The starting design was a 72-residue minibinder that lay with its third and fourth helices against a STAS/SEC14 domain-containing protein from Alteromonadaceae. All structures and binding effects described here were computed, not measured in a laboratory.

Target sequence: MKIFSNPNAKLKSKYGQYQIAVLGSIVGVSAEGMADAAAIERYARDMMDVINSFDGDRWAFLGFLHGSALLTKAGEAELQRSIEWRAKHGMKLGALVIGDTTVQPIVRAQFQRIYDKAGLELGIFTNEEDAIEWLNEKGFES

Starting binder sequence: MSEFEKILREAAKEALKIPEEKIPEFMEDLLDDEKIILITKYLVKKYGEEKAEEILEELIEEYLKMREASRQ

Co-folded model of the target and the binder:
Amino acid sequence: MKIFSNPNAKLKSKYGQYQIAVLGSIVGVSAEGMADAAAIERYARDMMDVINSFDGDRWAFLGFLHGSALLTKAGEAELQRSIEWRAKHGMKLGALVIGDTTVQPIVRAQFQRIYDKAGLELGIFTNEEDAIEWLNEKGFES
Amino acid sequence: MSEFEKILREAAKEALKIPEEKIPEFMEDLLDDEKIILITKYLVKKYGEEKAEEILEELIEEYLKMREASRQ
């Protein structure tokens, strides 16, 4: 997790937290806990700011999901809007590193629906090394 | 008591092993990641993944609405 030693943005709330960092053509996010619509809206604004200041026209998302990482229905809708915006602003695909949590089937389904509707490829992994290797194979590097 | 509250009380007793006399305290400080993970396991085992997701999303939304309204 050294990608987040100097994050581009972060937020801590009573229900969850996130950090955003850019490394080469990869935009990384570490997120923990449940997310409702308000949390996702704040996160989406920070992501928009990071992406708008990004000097590049193609990038890949690398997400680290900790804890439950569950989205409310309204949170899923907000994240859908954000990811569709990101697809129009250089995002080509995403990799998610999901820890050994017991909510994986539900979280996998939520994110797969979002990426499918946005027309983006999604890879899901249980460790950082496999996710980064996959991103490198797809032409994105830190 | 709503249907969602009934399901949460059942899950607290069966999944979290919370004694009946402690249920009121649990309902006041209900959701953290550890409890959600255990409740989700219970719901998946009892109802299957698709139904569990529907129940869980609705329960979380209703609970958060109740917490927001009561935090005045």

On the binder's helix 3, D33 hydrogen-bonded to target S68, while I37, T40 and K41 lay along the target's loops. Binder L31, I36 and I60 gathered around target M34, and binder L56 and I60 covered target L70. From helix 4, E53 and E57 formed salt bridges with target R113, though both also sat near the like-charged target E76. This design served as the reference, which an edited design replaced only by improving on it.

The first design changed I to T at position 60, on helix 4, where the isoleucine had packed against target M34 and L70. The variant was predicted to bind about as well as the reference, and it was not kept. The smaller, more polar threonine held on to target M34 but lost L70. Elsewhere there were small losses and gains, including a salt bridge from binder R67 to target D36, and these may have balanced out.

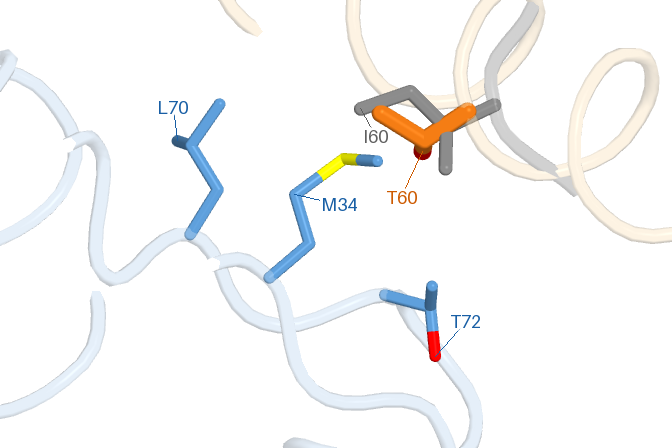
I to T at position 60 beside target M34, L70 and T72, with the old side chain gray, the new one orange and target residues blue. Throughout, dashed lines are the polar contacts of just the one model drawn; the discussion ignores those that don't recur across predictions.

One turn along helix 4 came L to I at position 64. The leucine had only grazed target Y15, D36 and T72. Grafting this edit onto the reference left its predicted grip essentially unchanged, so the leucine stayed. Isoleucine just brushed target T72, while binder L31 picked up target Y15. Rearranging the same aliphatic bulk apparently did little to close the gap.

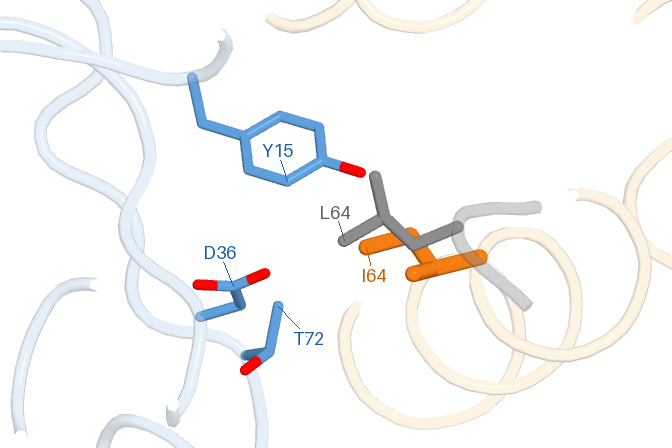
L to I at position 64, with target Y15, D36 and T72.

On helix 3, the next design made I to F at position 37, where the isoleucine rested on target S68. For predicted binding, the edit was detrimental. The variant could not be placed on the target with confidence, so I could read no new contacts from it. A rigid ring may be too bulky this close to the loop.

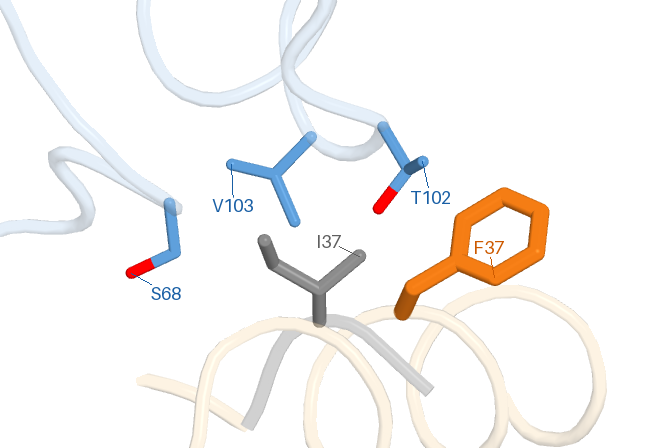
I to F at position 37, with target S68, T102 and V103.

Next door, I to H at position 36 replaced a side chain that packed against target M34. Predicted affinity was reduced, and the model gave no dependable pose. Histidine is polar and flat, and probably makes a poorer partner for methionine here than an aliphatic group does.

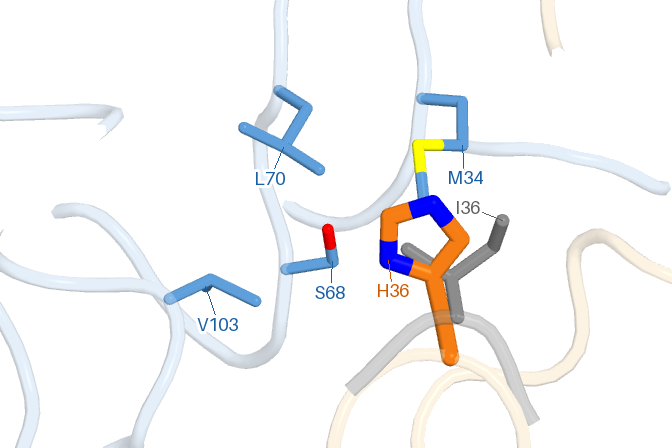
I to H at position 36, with target M34, S68, L70 and V103.

Further along helix 3 came K to Y at position 41. The lysine had lain against target T102. This variant showed poorer computed binding, and its placement was uncertain. The edit both removed a positive charge and added a ring, and either could have been responsible.

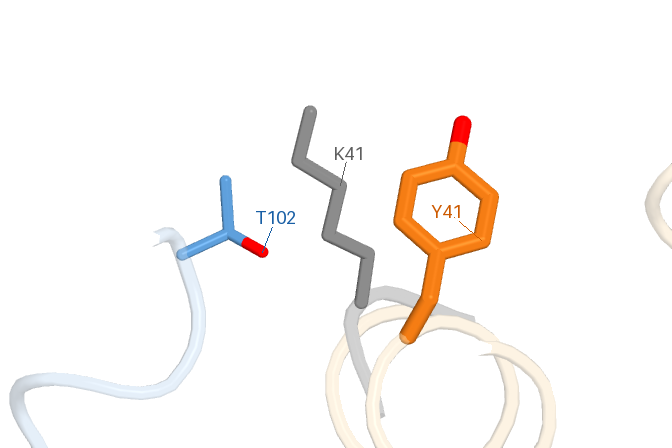
K to Y at position 41 near target T102, with the variant laid onto the earlier design's pose.

The same lysine, with its contact to target T102, was then shortened by K to A at position 41. The variant was predicted to bind worse, again without a trustworthy pose. Since both a large and a small replacement fell short, I suspect the lysine itself mattered, for its flexible reach or for its charge near the acidic target D100.

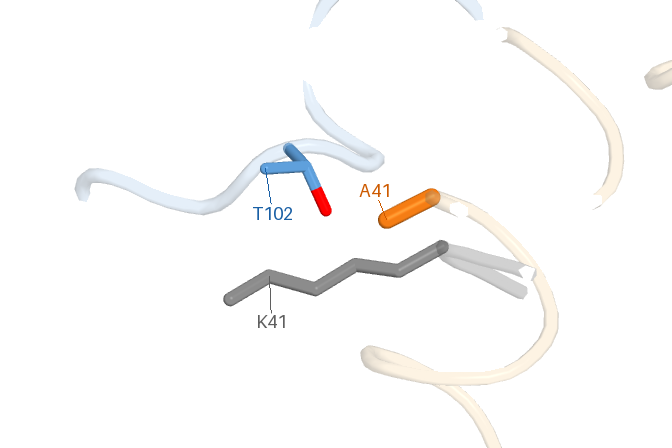
K to A at position 41, with target T102.

Another design made I to Y at position 37, replacing the isoleucine on target S68. Putting this onto the reference loosened its modelled grip, and no reliable pose emerged. Tyrosine's hydroxyl offered no rescue over phenylalanine, which suggests that the ring they share was the difficulty.

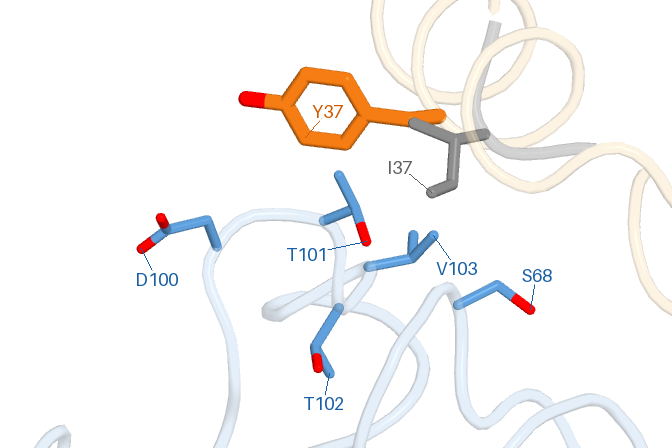
I to Y at position 37, with target S68, D100, T101, T102 and V103.

Back on helix 4, L to F at position 64 replaced the leucine that skimmed target Y15, D36 and T72. The edit was beneficial for predicted binding, and this design became the reference. The phenylalanine packed against target M34, A35, D36 and T72. Binder Y63 also settled on target M34 and binder I37 on target G67, while binder L56 left target L70 and binder E57 lost a hydrogen bond to target Q110. The broad ring seems to have filled space that leucine and isoleucine left open.

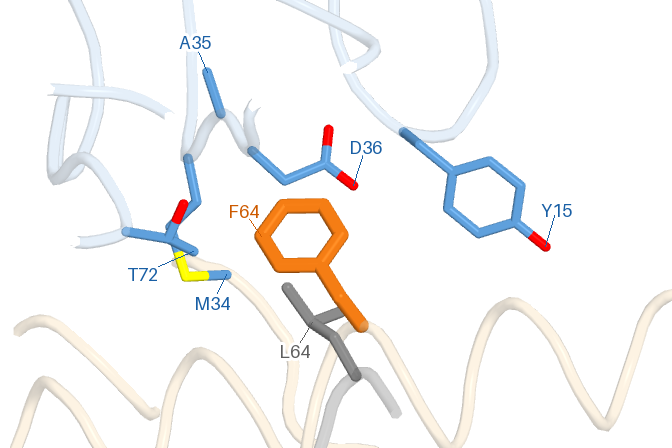
L to F at position 64, with target Y15, M34, A35, D36 and T72.

From there, F to M at position 64 exchanged the ring lying across target M34, A35, D36 and T72 for a flexible chain. Computed affinity fell. Methionine touched target Y15, M34 and D36 but gave up A35 and T72. The contacts of binder L56 and E57 with target L70 and Q110 returned, and binder R71 came near the like-charged target K14. Hydrophobic length was apparently no substitute for a flat face.

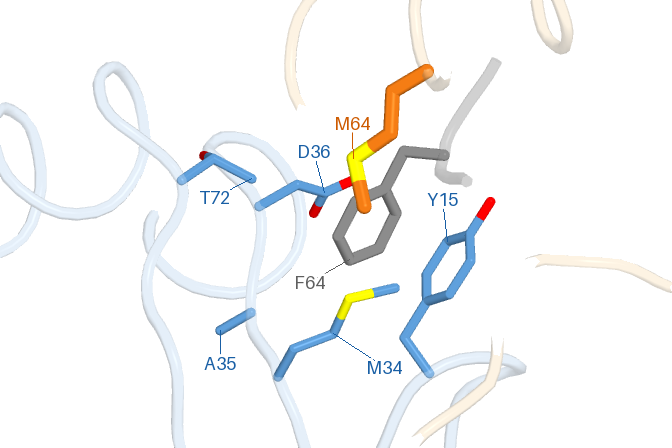
F to M at position 64, with target Y15, M34, A35, D36 and T72.

With F to A at position 64, the same ring over target M34 to D36 and T72 was cut back to a methyl group. The variant showed weaker predicted binding. Alanine made no lasting contact, and binder E61 came off target T72, as one would expect if the ring had been holding down this end of the helix.

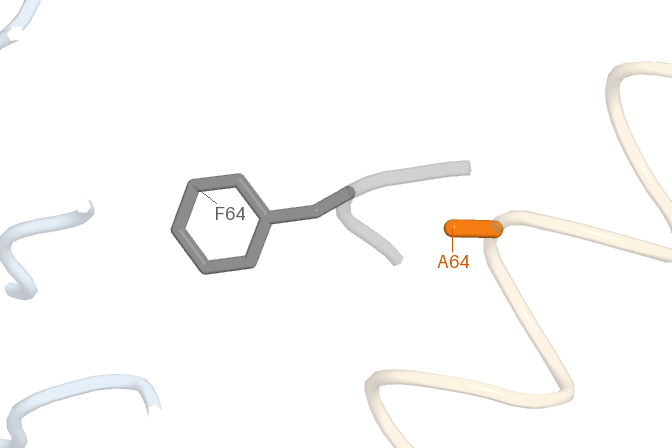
F to A at position 64, with the old binder laid onto the new pose and no target residue close enough to draw.

The following design kept F64 and made I to V at position 36, trimming the helix 3 residue that packed on target M34. It was predicted to bind better and became the reference. Valine touched the same methionine and nothing changed elsewhere, so the contacts do not explain the gain. Set beside the histidine result, it suggests a preference for a compact aliphatic group.

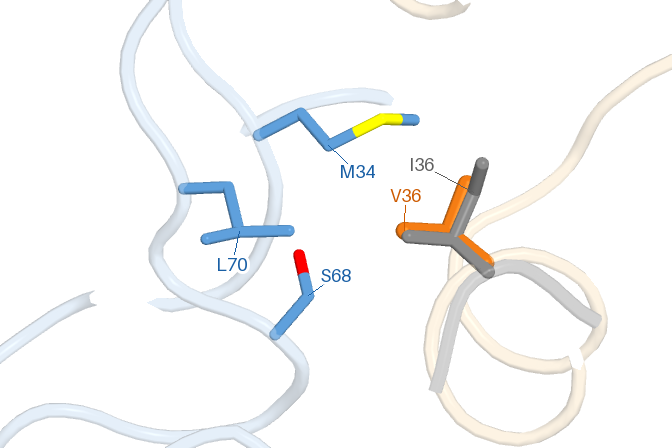
I to V at position 36, with target M34, S68 and L70.

Two edits then came together, D to S at position 33 and E to Y at position 49. In the reference, binder D33 hydrogen-bonded to the backbone of target M34 and S68 and to the S68 side chain, and packed against target G67 and S68. Binder E49, on helix 4, rested on target P105. Adding the pair greatly loosened the predicted grip and left the pose unresolved. Losing the aspartate's hydrogen bonds is a plausible cause, but this design could not separate the edits.

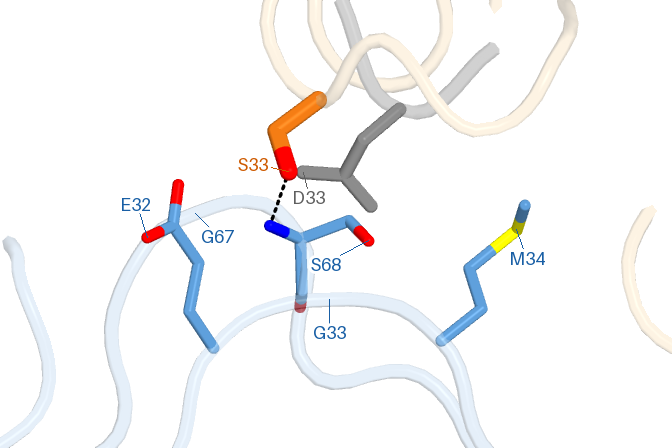
D to S at position 33, with target E32, G33, M34, G67 and S68.

Another pair combined T to N at position 40 with F to S at position 64. The threonine had packed on target V103, and the phenylalanine on target M34, A35, D36 and T72. Together they were strongly detrimental to modelled binding. Asparagine still met target V103, but serine only grazed target D36 and T72. The binder shifted, and its E53 lost the salt bridge to target R113. The missing ring fits the earlier results at position 64, though the asparagine may have contributed.

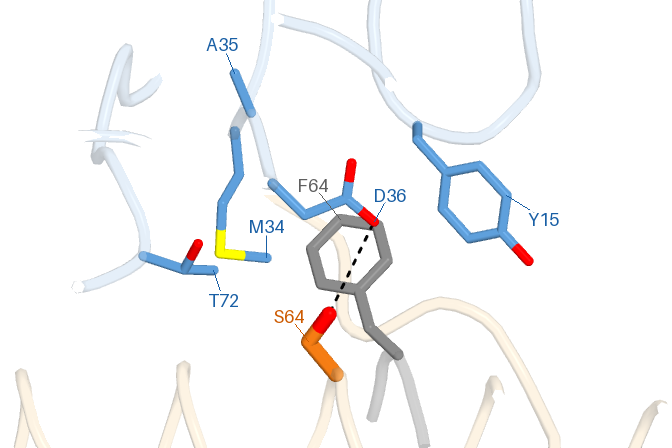
F to S at position 64, with target Y15, M34, A35, D36 and T72.

A single edit, E to K at position 49, reversed the charge of the residue resting on target P105. Predicted affinity was reduced. Lysine packed on the same proline, so the contacts offer no explanation. A positive charge may be less welcome near the target helix that carries R113, but that is a guess.

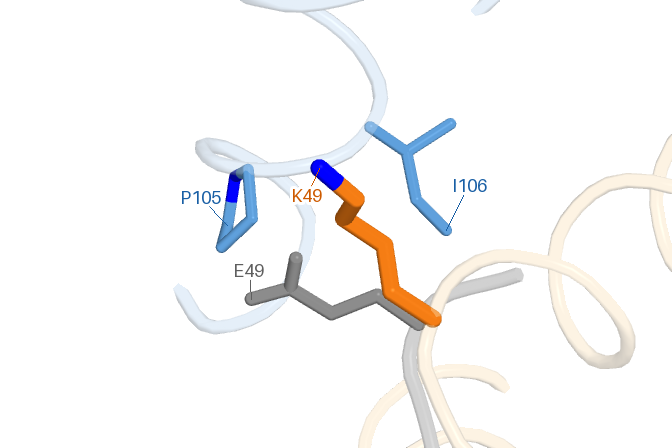
E to K at position 49, with target P105 and I106.

F to A at position 64 then recurred, now in the reference carrying V36, again removing the ring from target M34, A35, D36 and T72. This variant showed much poorer predicted binding. Alanine scarcely reached target D36, and the valine evidently could not make up for the lost packing.

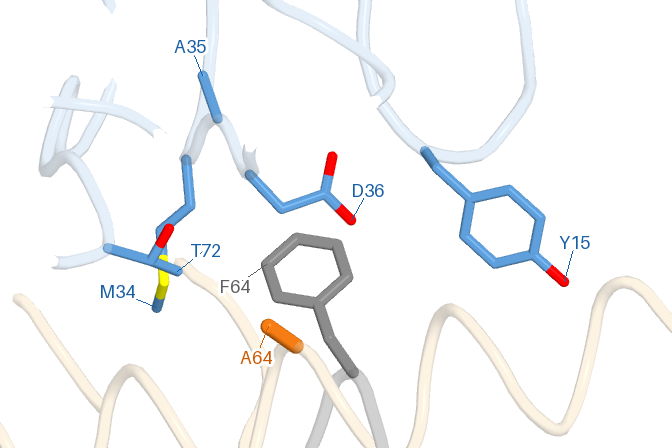
F to A at position 64, with target Y15, M34, A35, D36 and T72.

Next came D to H at position 33, replacing the aspartate that hydrogen-bonded to target M34 and S68. The variant was predicted to bind far worse and had no credible pose. With no accompanying edit, this pointed directly at position 33. A small carboxylate is well suited to accepting hydrogen bonds from backbone amides and a serine hydroxyl, and an imidazole probably cannot reproduce that geometry.

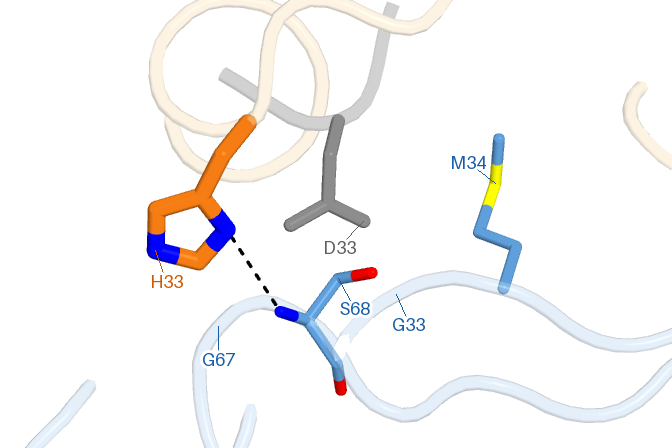
D to H at position 33, with target G33, M34, G67 and S68.

Toward the far end of helix 3, V to T at position 44 altered a residue that only just touched target I106. Introducing it weakened the reference's computed hold. Threonine kept no consistent contact with the target. The two side chains are nearly the same shape, so a hydroxyl facing a hydrophobic surface is the likely cost.

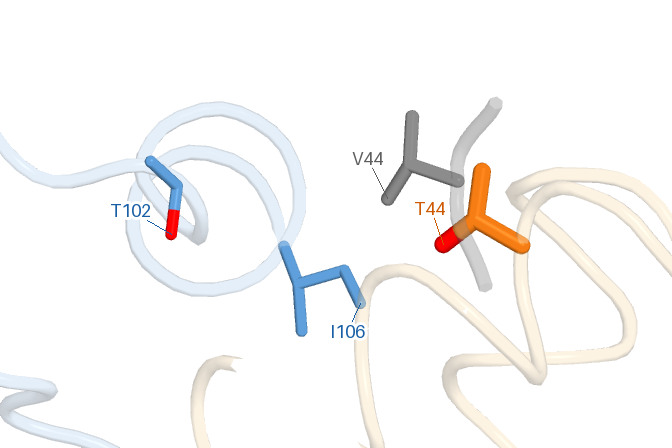
V to T at position 44, with target T102 and I106.

The next design paired L to S at position 31 with D to E at position 33. The leucine, in the loop before helix 3, no longer had a stable target contact, while the aspartate still hydrogen-bonded to target M34 and S68. The pair was highly detrimental to predicted binding, and the binder could not be reliably positioned. Glutamate keeps the charge but may overshoot the loops by its extra carbon. The serine could also have unsettled the binder's own loop, so the cause remains open.

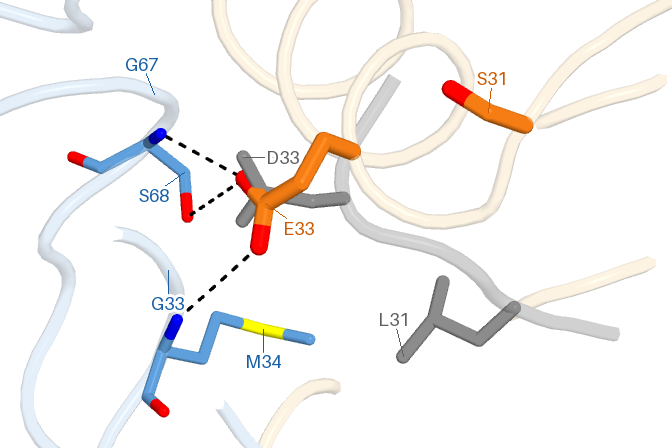
D to E at position 33 and L to S at position 31, with target G33, M34, G67 and S68.

Then came V to L at position 44 together with I to M at position 60. The valine had brushed target I106, and the isoleucine in the reference packed on target M34, L70 and T72. Predicted affinity improved greatly, and both edits were kept. Leucine packed against target P105 and I106, and methionine added target L71 to the isoleucine's partners, while binder E61 lost its contact with target T72. Each longer hydrophobic side chain seems to have reached more of the target, but neither was tested alone, so the credit belongs to the pair.

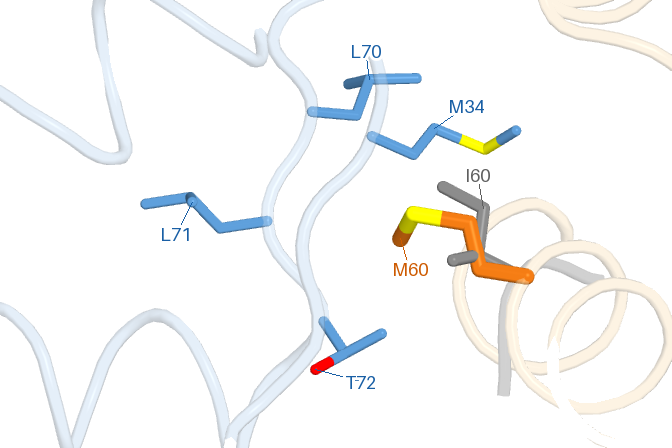
I to M at position 60, with target M34, L70, L71 and T72.

That design was the best of the run. It carried V36, L44, M60 and F64, had a confidently modelled interface, and was predicted to bind far better than the start.

Final binder sequence: MSEFEKILREAAKEALKIPEEKIPEFMEDLLDDEKVILITKYLLKKYGEEKAEEILEELMEEYFKMREASRQ

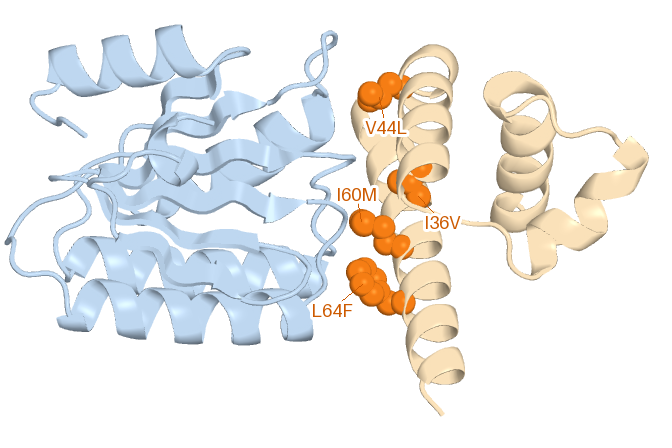
The whole final complex, with the target pale blue, the binder pale orange and the side chains that differ from the start as orange spheres.

Against this target, the predictions favor close hydrophobic packing around target M34 and the loop from L70 to T72. On the binder, that meant an aromatic ring at position 64, a compact valine at 36 and support from Y63 and L56. Methionine at 60 was favored in combination with leucine at 44, which covered target P105 and I106. The predictions also favor keeping aspartate at 33 for its hydrogen bonds to target M34 and S68, isoleucine at 37 against target G67 and S68, and lysine at 41, which ended in a salt bridge with target D100. Binder E53 paired with target R113 and binder E57 hydrogen-bonded to the backbone of target K73, though neither was varied. The choices to avoid, on these predictions, are aromatic rings at 37, histidine at 33 or 36, tyrosine or alanine at 41, a polar threonine at 44, lysine at 49, and a small or flexible side chain in place of the ring at 64.